Design review of a minibinder against a cyanobacterial DUF4332 protein

The target was a DUF4332 domain-containing protein from Cyanobacteriota, possibly a single domain of it.

Target sequence: MQGKSWPINKLPRLDETTRSRLESLGIQTTEDLLKKGQTAAGKSAIAHHLQQKPQQINKWLIMADLARVESVGCDYCGLLLHGGIASIEQLSQMHPQKLHRQILKLQVSLFKRKDYCPPVETVQKWIQEAKQLIINN

Starting binder sequence: SVLERIREVISRMLEKIERGRDLEEEVAELRELLRELPDPELVEFIKFVLRVVVVARRERGDDRYEEAFERIIN

Co-folded model of the target and the binder:
């Protein structure tokens, strides 16, 4: 599987119990999670073992997929998910200025501030790296 | 509202980070306010936005924001 793999404890919203249960399934990295979650049966088995809703497993799988883009990583994958980006393919097709505006809107909608928004150059890097991953597949 | 109070506490934390002030009360208050929100999706969203703030500052060599928010976002 191409792209960056991260220690599983870097995924957002993982408490210690969930991490321990993932490790008992042989899932120590985001790549392991993606491989075992490729099928509906695999996703269901993970959800059952974790005692988590399927919707939460889907969120972790989406974040793990987005985190394959190195400059996105585990730092930005959650924000992109909330911005409606569900795959590296979708990310690769985004227009940088449009995605940058979407991120600004998310920050302003919550905090009434636009400080500390990633600059458009960072967003351009996400999209370019996603395109490279798609091309290399 | 709880959300408005959360915004106020975060704004105060951001100001206090710049001035090097102690944040213990604000961290405890923010953690409690996040527990009071009924919508877990909104709690998750707030944490993701805070993570982006932390990352933006870390990329400029400023780890004070990560130190301030790590008990909130992790």
């Amino acid at each position: 599987m191409q792209g960056k793999s991260w220690p599983i404890n870097k995924l957002p919203r993982l408490d210690e119990t969930t991490r321990s249960r993932l490790e008992s399934l042989g899932i120590q990295t985001t790549e392991d999670l993606l491989k075992k979650g490729q099928t509906a049966a695999g996703k269901s088995a993970i959800a059952h073992h974790l005692q988590q809703k399927p919707q939460q497993i889907n969120k972790w799988l989406i974040m793990a997929d987005l985190a394959r883009v190195e400059s996105v990583g585990c730092d930005y994958c959650g924000l992109l998910l909330h911005g409606g980006i569900a795959s590296i393919e979708q990310l690769s097709q985004m227009h940088p200025q449009k995605l940058h505006r979407q991120i600004l809107k998310l920050q302003v909608s919550l905090f009434k501030r636009k400080d500390y928004c990633p600059p458009v150059e960072t967003v351009q890097k996400w999209i370019q790296e996603a395109k490279q991953l798609i091309i290399n597949n | 509202s709880v959300l408005e109070r959360i915004r106020e506490v975060i704004s105060r934390m951001l100001e206090k980070i710049e001035r090097g002030r102690d944040l213990e009360e604000e961290v405890a208050e923010l953690r409690e306010l996040l527990r009071e929100l009924p919508d877990p999706e909104l709690v998750e969203f707030i944490k993701f936005v805070l993570r982006v703030v932390v990352v933006a500052r870390r990329e400029r060599g400023d780890d004070r924001y990560e130190e301030a928010f790590e008990r909130i976002i992790n």

The target's site combined a largely hydrophobic helical surface, including Y76, L79, L106, L110 and F111, with polar K59, H82 and Q107 and loops carrying R13, D75, R113, D115 and Y116. The 74-residue binder met it mainly through helix 3, with some help from helix 1. All structures and binding changes described here were predicted by a model, and none was observed experimentally. Each trial mutated the best binder so far, the incumbent, and was compared with it.

Trial 1 made E41->M/R58->L in helix 3, where E41 had formed a salt bridge with target K59 and R58 another with target D75. By the model, the variant was much less likely to bind. It had no reliable pose. Neither hydrophobic replacement could pair with a charge, a plausible cause, though the two losses could not be separated.

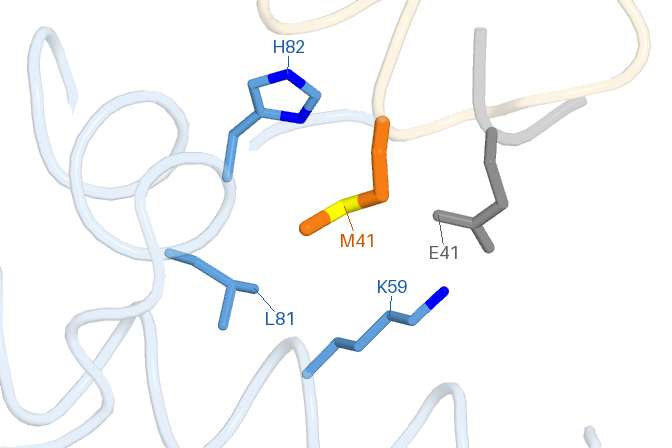
E41->M with target K59, L81 and H82; close-ups show the old side chain in gray, the new in orange and target residues in blue. Here and below, any dashes link polar atoms that lie close in one sampled model; the text goes by what most predictions agree on, which may be fewer bonds.

Trial 2 tested V55->Y, at a helix 3 valine resting against target D75 and Y76. Predicted binding became far less likely. The binder could not be placed with confidence, suggesting that the space was too tight for an aromatic ring.

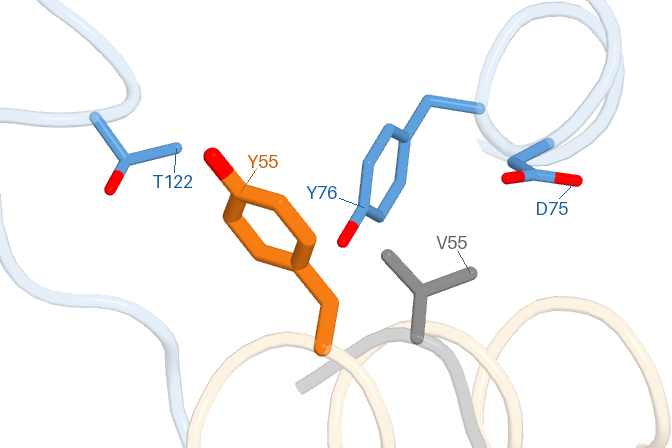
V55->Y with target D75, Y76 and T122.

Trial 3 made A56->H, where the helix 3 alanine only grazed target Y116. The model judged this design more likely to bind, and it became the incumbent. Histidine packed against Y116, probably supplying ring contact that a methyl group was too short to make.

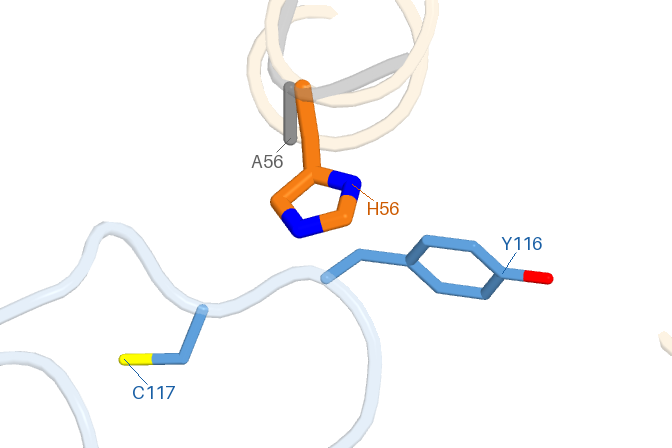
A56->H with target Y116 and C117.

Trial 4 combined I46->A/R58->P. I46 had leaned on target L110, and R58 had paired with target D75. The variant was much less likely to bind, by the model, and no dependable pose emerged. Alanine offers less hydrophobic surface, while proline removes the charge and disrupts helices, so either could have been responsible.

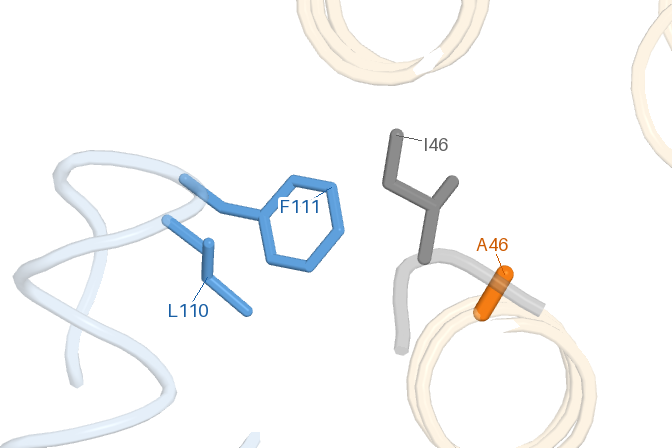
I46->A with target L110 and F111.

Trial 5 tried F48->Q at a helix 3 ring touching target P12, R13, M63 and G78. The predicted chance of binding hardly moved, so the incumbent stayed. Glutamine kept the P12 and G78 contacts. Binder E41 gained a salt bridge with target R13, while binder E44 lost its own with target K59. The aromatic ring appeared dispensable.

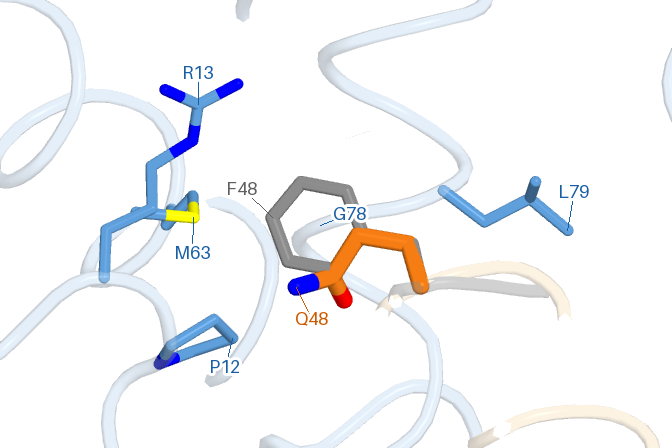
F48->Q with target P12, R13, M63, G78 and L79.

Trial 6 made R7->F/E44->R. In helix 1, R7 had hydrogen-bonded to the backbone of target L110 and lain against the similarly charged K112. In helix 3, E44 had touched target R13 and paired with K59. The model found binding far less likely and gave no trustworthy pose. Placing arginine between positive target residues probably hurt, as may the loss of the hydrogen bond.

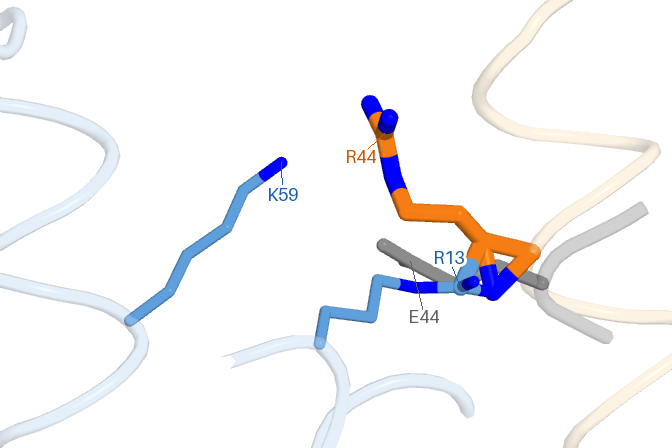
E44->R with target R13 and K59.

Trial 7 paired K47->R/L50->Y in helix 3. K47 had sat near the positive target R13, and L50 against target F111. This design was much less likely to bind, by the model. R47 made no lasting contact and Y50 only brushed F111. New salt bridges formed elsewhere, but binder R7 lost its hydrogen bond and binder E44 its link to target K59. Tyrosine may have fitted poorly and shifted the interface.

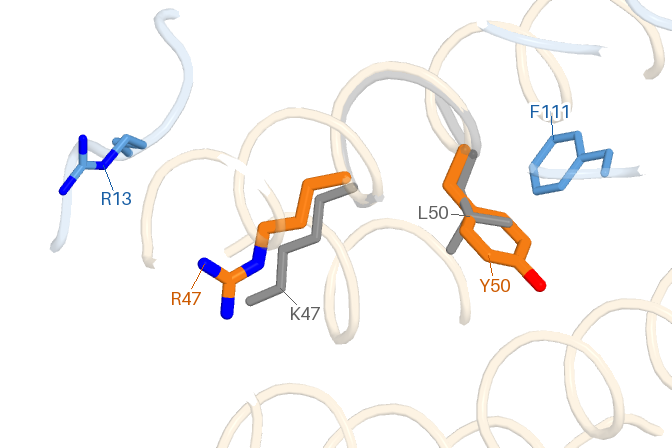
L50->Y and K47->R with target R13 and F111.

Trial 8 introduced R7->V/I73->E, replacing the arginine bonded to the backbone of target L110 and a helix 4 residue with no persistent target contact. Binding was predicted to be about as likely as before, and neither mutation was kept. V7 packed on target L110 and K112, and the backbone of E73 hydrogen-bonded to target R13. The arginine's bond seemed replaceable, at least in this pairing.

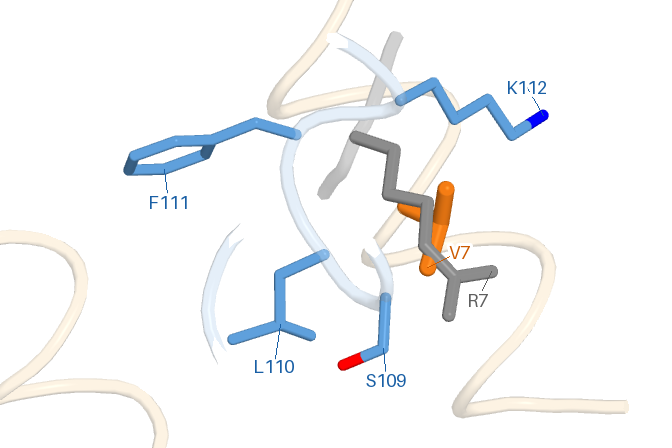
R7->V with target S109, L110, F111 and K112.

Trial 9 made E44->R/L50->V, changing the acid paired with target K59 and the leucine against target F111. The model rated the result less likely to bind. R44 lay close to the positive charges of target R13 and K59, while V50 had no stable contact. Repulsion and lost packing were both reasonable explanations.

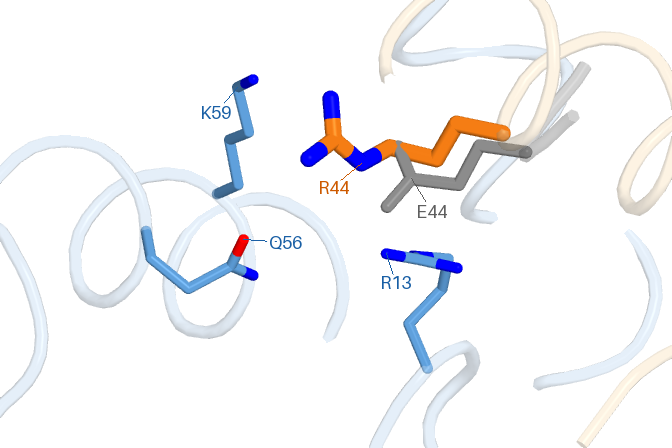
E44->R with target R13, Q56 and K59.

Trial 10 tested V52->I/V55->G in helix 3. V52 had nestled among target Y76, L79 and P118, and V55 against target D75 and Y76. The computed likelihood of binding fell sharply, with no convincing pose. Isoleucine may have crowded its niche, or glycine may have removed packing and loosened the helix.

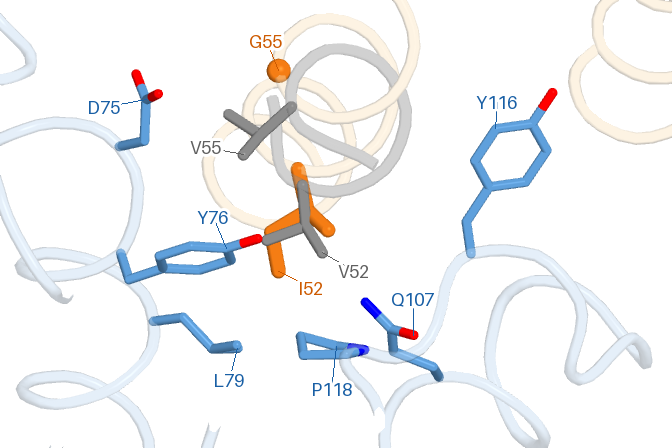
V52->I and V55->G with target D75, Y76, L79, Q107, Y116 and P118.

Trial 11 made R7->Y alone, at the arginine touching target K112 and the backbone of L110. By the model, this was less likely to bind. Tyrosine packed on target F111 in place of those contacts. Since valine had been tolerated without the hydrogen bond, albeit alongside another mutation, the ring's shape may have mattered as much as the missing bond.

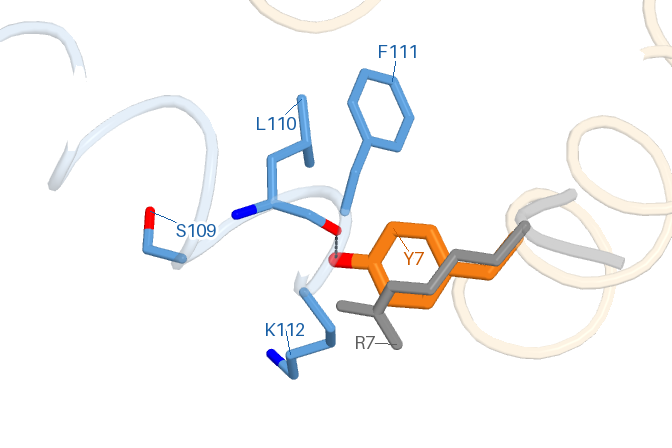
R7->Y with target S109, L110, F111 and K112.

Trial 12 combined E41->A/L42->M in helix 3, where E41 had paired with target K59 and L42 had lightly touched target L110. The prediction made binding much less likely. A41 only skimmed target H82, and M42 held no regular contact. Together with trial 1, this suggested that the E41 salt bridge mattered, although neither trial isolated it.

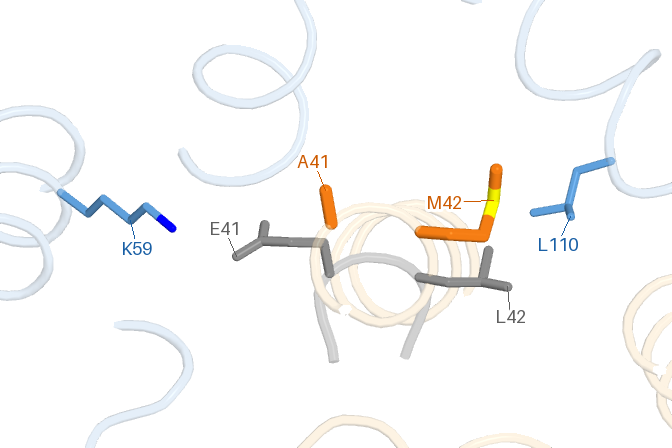
E41->A and L42->M with target K59 and L110.

Trial 13 made I10->L/E44->D. I10 in helix 1 had packed on target F111, while E44 had touched target R13 and paired with K59. This design was more likely to bind, by the model, and both mutations were carried forward. L10 reached target L110 as well as F111, and D44 formed salt bridges with both R13 and K59. Binder L14 also met target F111 and binder E18 paired with target R113, although binder R7 lost its bond to L110. Broader packing and better charge pairing may each have contributed.

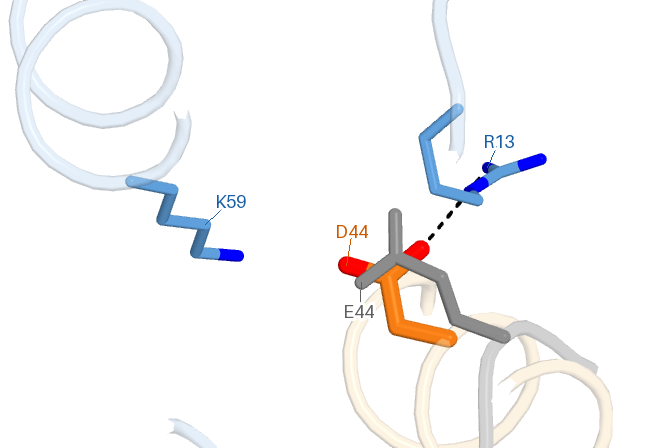
E44->D with target R13 and K59.

Trial 14 tried R51->K, at a helix 3 residue lying against target P12 and D75. The model saw essentially no change in the chance of binding, and arginine was retained. Lysine formed a salt bridge with D75, but binder D44 lost its pairing with target K59, and binder H56 a hydrogen bond to the backbone of target D115. Gains and losses perhaps cancelled.

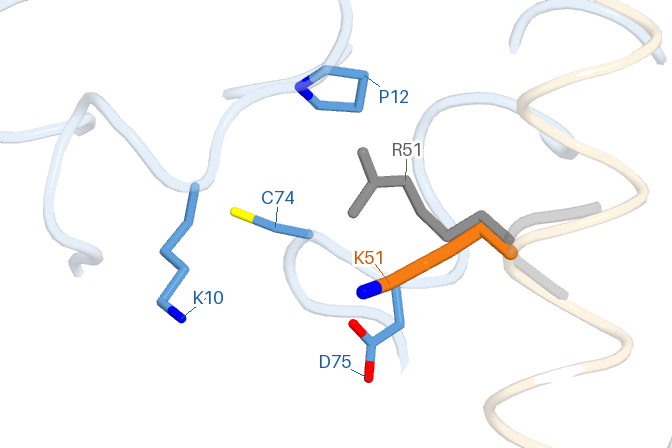
R51->K with target K10, P12, C74 and D75.

Trial 15 made F48->D/V49->S in the middle of helix 3. F48 had covered target P12, R13, M63, G78 and L79, and V49 had touched target Q107, L110 and F111. The model found the pair more likely to bind, making this the new incumbent. D48 formed a salt bridge with target R13 and a hydrogen bond with H82, while S49 hydrogen-bonded to target Q107 and still touched F111. The backbone of binder F45 also bonded to H82. Small polar side chains probably satisfied target groups that the hydrophobic ones had merely covered, though the credit could not be divided.

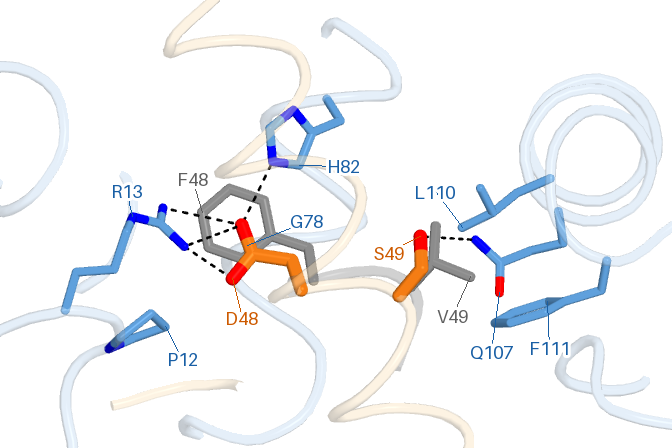
F48->D and V49->S with target P12, R13, G78, H82, Q107, L110 and F111.

Trial 16 tested L3->Y/V55->A. L3 in helix 1 had made no sustained target contact, and V55 had rested on target D75 and Y76. Binding remained about equally likely in the model, so the incumbent stood. Y3 reached target L110, and A55 kept both of valine's contacts. A methyl group seemed sufficient at 55, unless Y3 masked a loss.

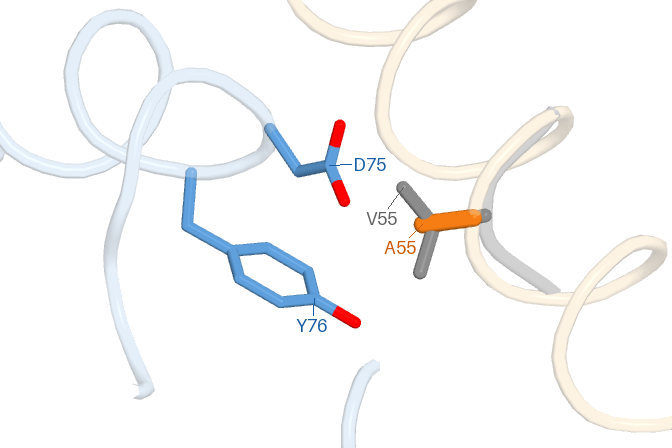
V55->A with target D75 and Y76.

Trial 17 made L14->Q/I46->V, where L14 in helix 1 had packed on target F111 and Y116, and I46 on target L110. The variant was less likely to bind, by the model. Q14 hydrogen-bonded to target R113 and D115 instead, and V46 still touched L110. Binder E18 lost its salt bridge with R113, and binder L10 its contact with L110. The new hydrogen bonds apparently did not repay those losses and the reduced packing.

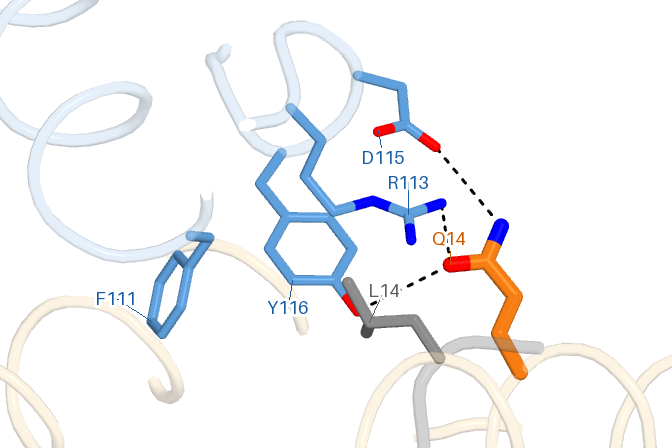
L14->Q with target F111, R113, D115 and Y116.

Trial 18 combined R7->K/E18->D in helix 1. R7 now bonded to the backbone of target S109 and touched L110 and K112. E18 paired with target R113 and hydrogen-bonded to Y116, close to the negative D115. The predicted likelihood of binding was little changed, and the incumbent was kept. K7 preserved the S109 bond and D18 both the R113 and Y116 links, which probably explained the tie.

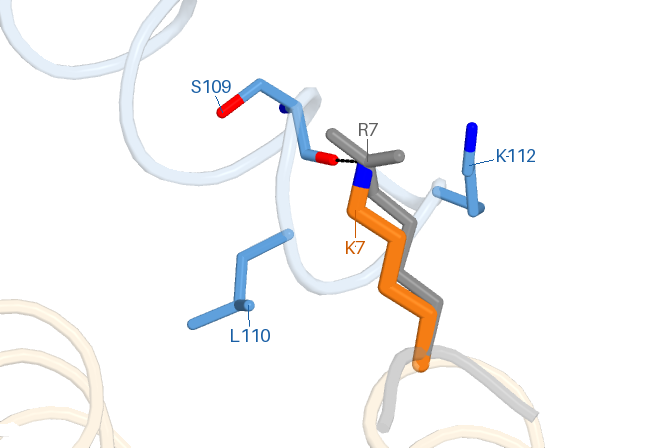
R7->K with target S109, L110 and K112.

The best design was that of trial 15, carrying I10->L/E44->D/F48->D/V49->S/A56->H. By the model, it was far more likely to bind than the start, and its interface was confidently predicted.

Final binder sequence: SVLERIREVLSRMLEKIERGRDLEEEVAELRELLRELPDPELVDFIKDSLRVVVVHRRERGDDRYEEAFERIIN

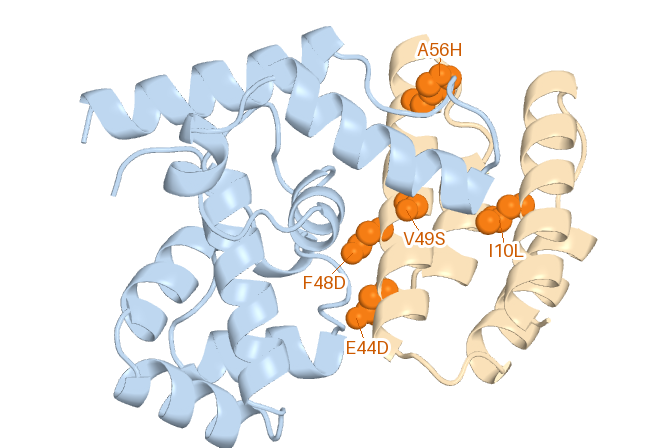
The final complex, with the target in pale blue, the binder in pale orange and side chains differing from the start as orange spheres.

The predictions favored a binder that matched the target patch by patch. Acidic residues at binder 41, 44 and 48 faced target K59 and R13, with D48 also bonding to H82, while binder R58 paired with target D75 and binder E18 with target R113. Hydrophobic residues at binder 10, 14, 45 and 46 covered the surface around target L110 and F111, and binder V52 sat among target Y76, L79 and P118. Serine at binder 49 suited target Q107, and histidine at 56 suited target Y116, the only gain traced to a single mutation.

The predictions argued against aromatic rings at binder 7 and 55. Less certainly, because these mutations came in pairs, they disfavored removing the charge at 41 or 58, a positive charge at 44, a polar residue at 14, replacing L50 or shrinking I46, and glycine or proline in helix 3. Polar side chains looked most promising where the target offered a polar partner and the neighboring hydrophobic packing stayed intact.